Student: The target is an MmcQ/YjbR family DNA-binding protein from Actinomycetota.

Target sequence: MSSDDDVRRLALALPETEERTAYGTPAFYVGKKMFARFHDQPGVLVCWRADLGEREALLQGEPEAFFTTPHYDGHPSVLVRLEAVSTARLGEVLQEAWRARATKRILRDADADADADTDTDTD

Starting nanobody, numbered sequentially: EVQLVESGGGLVQPGGSLTLSCAASGFTSDDIDMAWYRQAPGKKRELVAYIDSDGKSNYMKSVKGRFTISRDNAKNSVYLQMNSLRAEDTAVYYCAAIDWPRDINYWGQGTLVTVSS

Tutor: All structures and binding changes here are computed rather than measured, reflecting how a structure prediction model rates each variant's interface.

Student: The first candidate is S53->W in the binder's CDR2, where serine hydrogen-bonds to target K33. What happens?

Tutor: The substitution is predicted to be neutral, so the start remains the running best. Tryptophan only grazes target K33, suggesting that the hydrogen bond is dispensable.

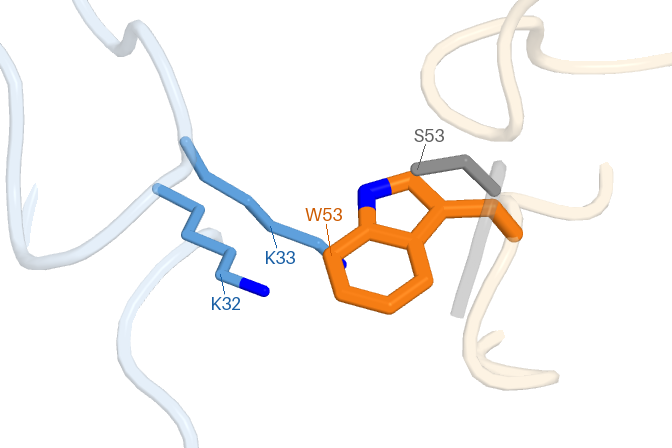
S53->W beside target K32 and K33, with the old side chain gray, the new one orange and target residues blue. Here and below, any dashes link polar atoms that lie close in one sampled model; some don't hold up in repeat predictions, and the text doesn't count them.

Student: What about D52->L + R102->Y? The CDR2 aspartate forms a salt bridge with target K33, and the CDR3 arginine rests against and hydrogen-bonds to target Y23.

Tutor: This candidate is expected to be a far weaker binder. Its placement is too uncertain for contacts to explain why.

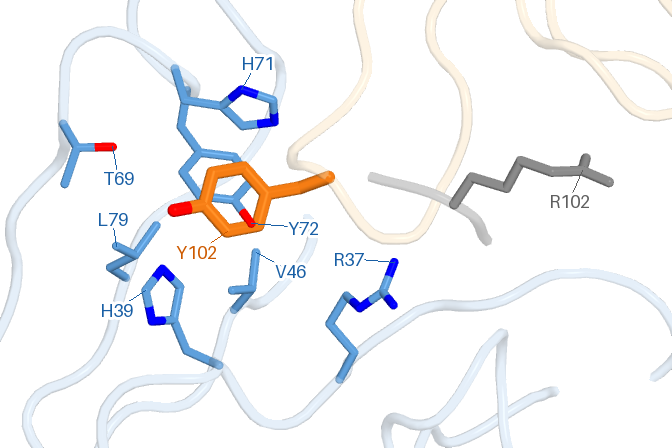
R102->Y, with the variant overlaid on the earlier pose, near target R37, H71 and Y72.

Student: And R102->Y alone, at that contact with target Y23?

Tutor: It is predicted to be deleterious, though less so than the pair. Tyrosine still meets target Y23, but binder W100 and P101 lose their backbone hydrogen bonds to target R37, so the loop probably sits less well.

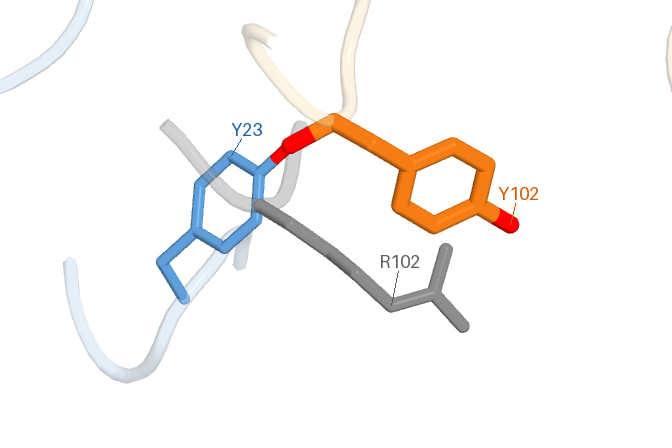
R102->Y beside target Y23.

Student: Next is W100->M + N105->D in CDR3. Tryptophan lies against target W48 and S77, its backbone bonding to R37; asparagine hydrogen-bonds to target H75 and the H71 backbone.

Tutor: The pair is predicted to be tolerated, without a gain. Methionine still covers target W48 and aspartate bonds to H75, which may preserve enough of each role.

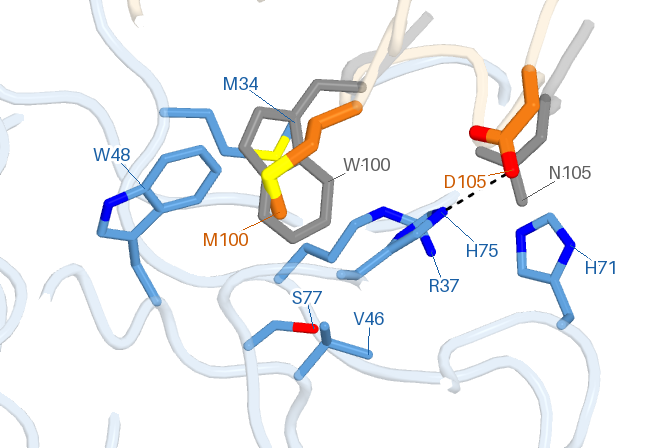
W100->M + N105->D among target R37, W48, H71 and H75.

Student: How does Y50->D + I104->V fare? The CDR2 tyrosine sits against target W48 and P76, while the CDR3 isoleucine just brushes target H71.

Tutor: It is inferior by the score. Neither new residue keeps a consistent contact. A charge plausibly suits the target's nonpolar W48 and P76 poorly, though this candidate cannot separate the substitutions.

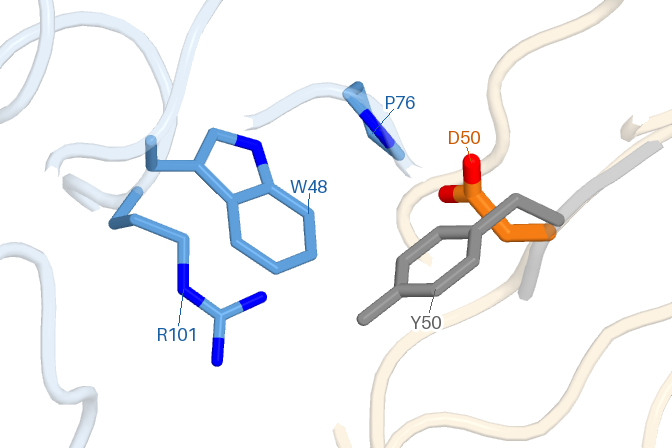
Y50->D near target W48, P76 and R101.

Student: Suppose that tyrosine on target W48 and P76 changes by Y50->L instead?

Tutor: The prediction is neutral. Leucine reaches the same residues, so nonpolar bulk seems to matter more than the ring.

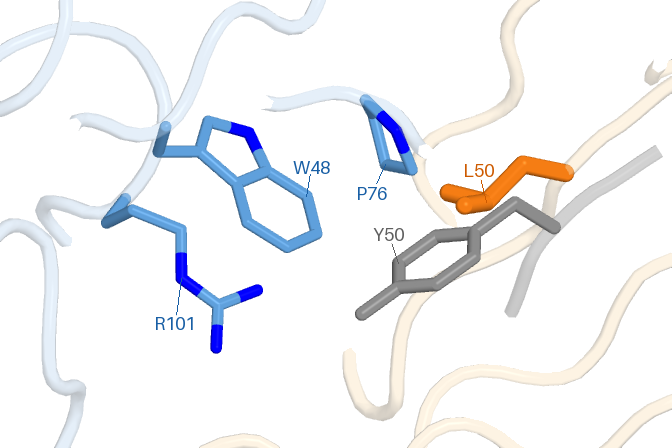
Y50->L near target W48, P76 and R101.

Student: What of P101->M + N105->H? The CDR3 proline touches target Y23 and its backbone bonds to R37; the asparagine bonds to target H71 and H75.

Tutor: Binding is predicted to be much weaker, and no reliable arrangement emerges. Losing proline's rigidity might unsettle the loop, but either substitution could be responsible.

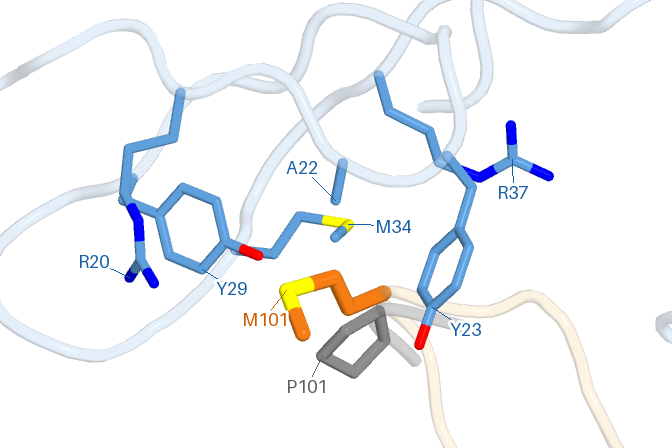
P101->M near target Y23, M34 and R37.

Student: And W100->Y + R102->W, changing the CDR3 residues that lie against target W48 and Y23?

Tutor: That is predicted to be severely damaging. The binder cannot be placed with confidence, leaving the cause unresolved.

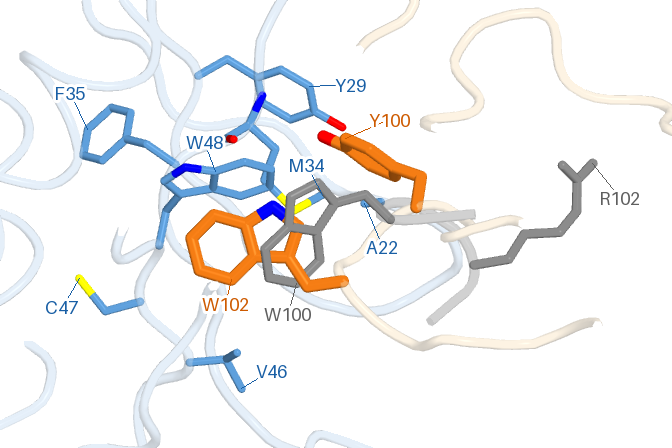
W100->Y + R102->W, with the variant overlaid on the earlier pose, near target Y29, M34 and W48.

Student: S53->G removes the hydroxyl that bonds to target K33. Does that matter?

Tutor: It is predicted to be neutral. Glycine hardly reaches target K33, again suggesting that this bond contributes little.

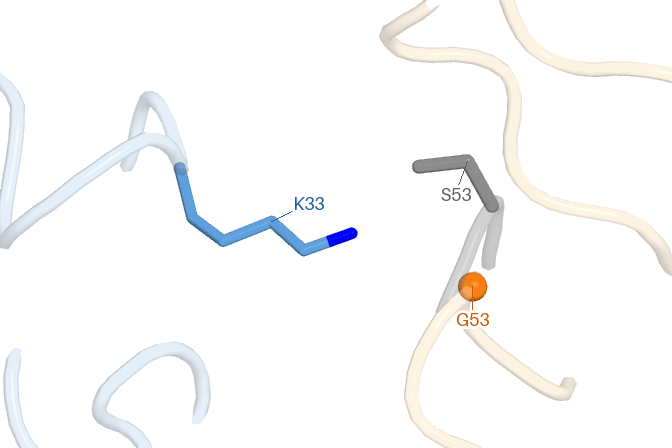
S53->G beside target K33.

Student: What about D103->F? This CDR3 aspartate nestles against target H71 and Y72 and hydrogen-bonds to both.

Tutor: A weaker binder is expected. Phenylalanine contacts target R37, V46, H71 and Y72, but the hydrogen bonds disappear. Broader packing apparently cannot replace them.

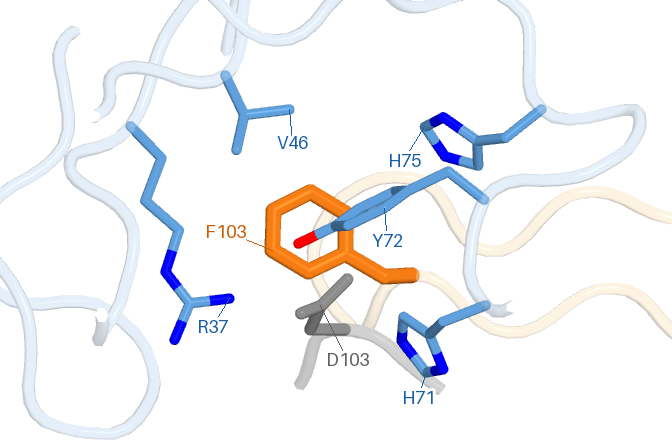
D103->F among target R37, V46, H71 and Y72.

Student: Next comes K56->R + N58->D in CDR2. Lysine skims target R99, A100 and A102, and asparagine has no lasting contact.

Tutor: The pair is predicted to be beneficial and becomes the running best. Arginine hydrogen-bonds to the target backbone at A100 and A102 and leans on R101. Aspartate bonds to the backbone of target L52, despite the like-charged D51 nearby, and binder Y50 gains a bond to the target's A50 backbone. These bonds probably help, but neither substitution can be credited alone.

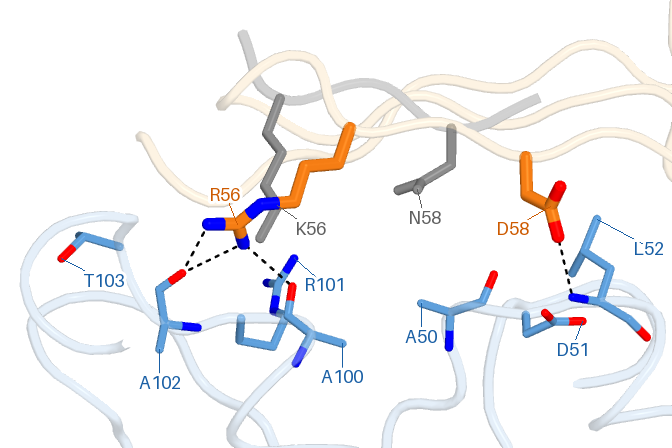
K56->R + N58->D near target D51, L52, A100, R101 and A102.

Student: On that background, what does N105->Y do to a residue that hydrogen-bonds to target H71 and H75?

Tutor: It is predicted to be deleterious. Tyrosine touches both histidines without bonding to them, and binder W100 and D103 lose backbone bonds to the target. A compact polar group seems to fit better.

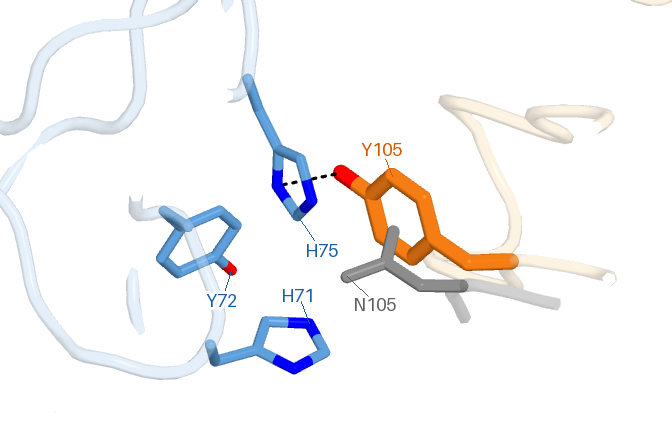
N105->Y beside target H71, Y72 and H75.

Student: And S53->K + R56->K? Serine bonds to target K33, and arginine to the target backbone at A100 and A102.

Tutor: This candidate is far inferior by the score. Binder K53 lies against target K33, while binder K56 keeps only the bond to A100. Charge repulsion and the loss of arginine's contacts may both contribute.

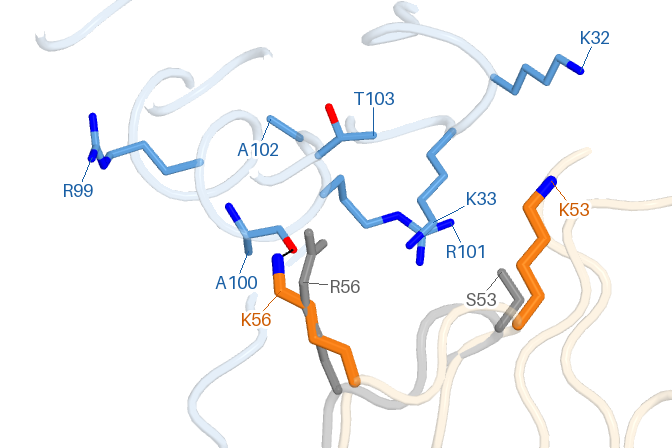
S53->K + R56->K near target K33, A100, R101 and A102.

Student: How about D31->E + N105->G? The CDR1 aspartate forms salt bridges with target K33 and R101 and bonds to the M34 backbone; asparagine holds target H71 and H75.

Tutor: It is predicted to bind much more weakly. Glutamate merely brushes target K32, and glycine scarcely meets H75. Polar contacts vanish at both sites, so either could account for the loss.

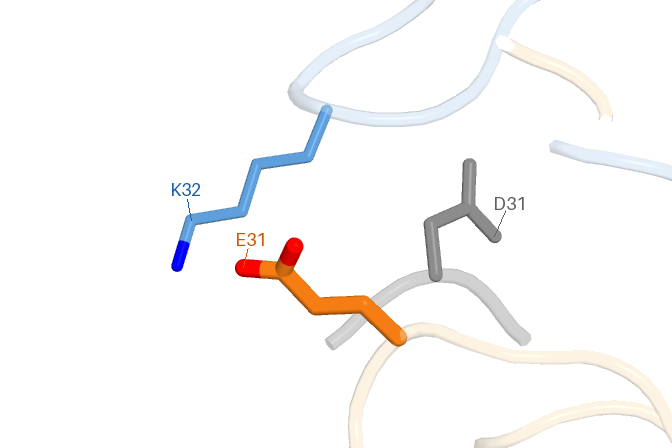
D31->E near target K32, with the old binder overlaid on the new pose.

Student: D58->M replaces the aspartate that bonds to target L52, close to target D51. What follows?

Tutor: It is predicted to be advantageous and becomes the running best. Methionine settles against target W48, A50, L52 and P76. Nonpolar packing and relief from repulsion likely outweigh the lost hydrogen bonding.

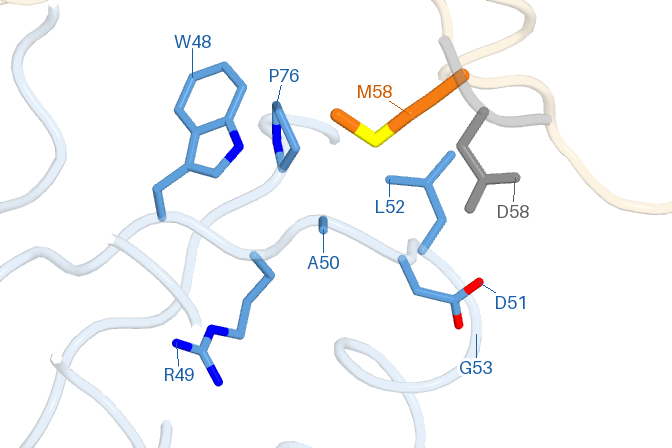
D58->M among target W48, A50, D51, L52 and P76.

Student: What about I98->W in CDR3, where isoleucine touches target H75?

Tutor: The score is about level, so isoleucine stays. Tryptophan also reaches target H71 and Y72, but binder N105 loses its bond to target H75, and binder D52 its salt bridge to target K33. Gains and losses may cancel.

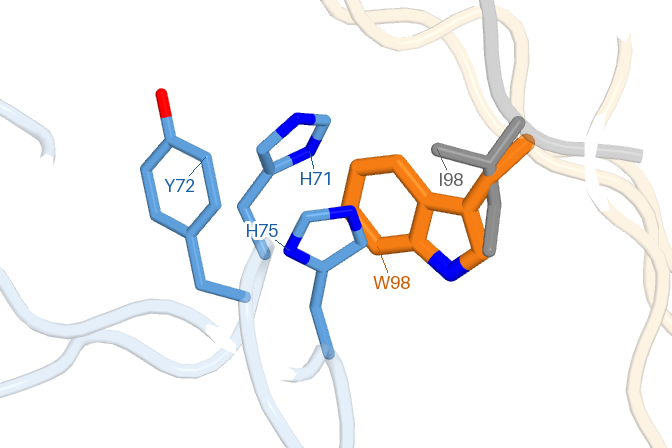
I98->W beside target H71, Y72 and H75.

Student: And Y50->D by itself, with the tyrosine still against target W48 and P76?

Tutor: It is predicted to be strongly deleterious. Aspartate makes only glancing contact with target W48. Given the earlier tolerance of leucine, this patch appears to need a nonpolar partner.

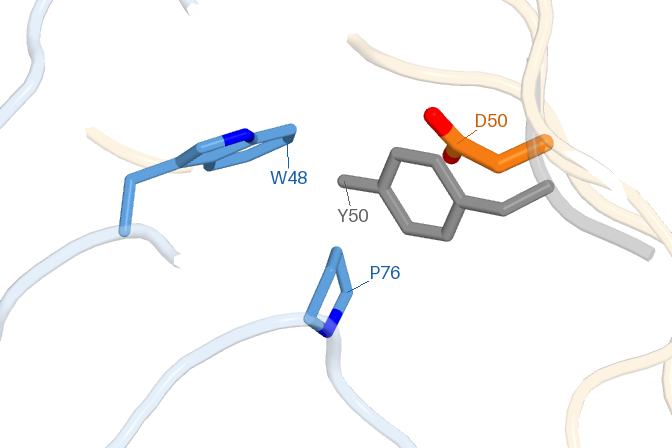
Y50->D beside target W48 and P76.

Student: What does D33->I do? That CDR1 aspartate forms a salt bridge with target R101.

Tutor: This candidate is predicted to bind more tightly and becomes the running best. Isoleucine rests on target W48 and P76, and binder W100 gains a hydrogen bond to the target's M34 backbone. Covering the nonpolar patch seems worth more than the salt bridges lost at binder positions 33 and 52.

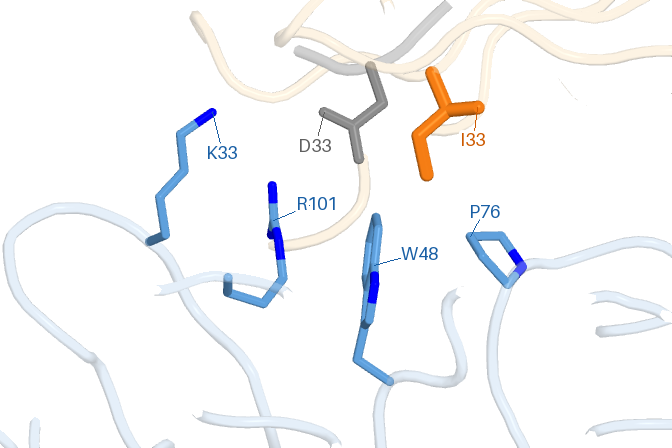
D33->I among target K33, W48, P76 and R101.

Student: Which design is best overall?

Tutor: The one carrying D33->I + K56->R + N58->M. It is expected to be a far stronger binder than the start, and its interface is predicted with confidence.

Its sequence: EVQLVESGGGLVQPGGSLTLSCAASGFTSDDIIMAWYRQAPGKKRELVAYIDSDGRSMYMKSVKGRFTISRDNAKNSVYLQMNSLRAEDTAVYYCAAIDWPRDINYWGQGTLVTVSS

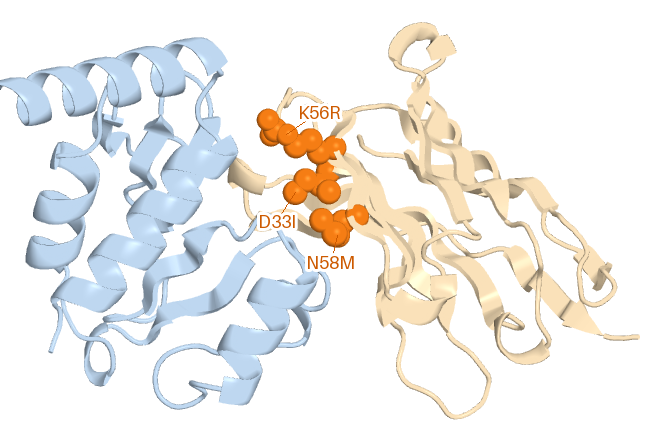
The final complex, with the target pale blue, the binder pale orange and side chains that differ from the start as orange spheres.

Student: So what does this target want from a binder?

Tutor: The predictions favor nonpolar side chains at binder positions 33, 50 and 58, covering target W48, L52 and P76. Around that patch, the favored design is polar: binder R56 reaches the target backbone at A100, while binder D31 and D54 pair with target R101 and K33.

In CDR3, they favor keeping W100 against target W48, P101 and R102 against target Y23, and compact hydrogen-bonding residues at 103 and 105 facing target H71, Y72 and H75. They disfavor aspartate at binder position 50 and the aromatic replacements tried at 102, 103 and 105. Binder position 53 accepts very different sizes, though a positive charge there, beside target K33, is suspect.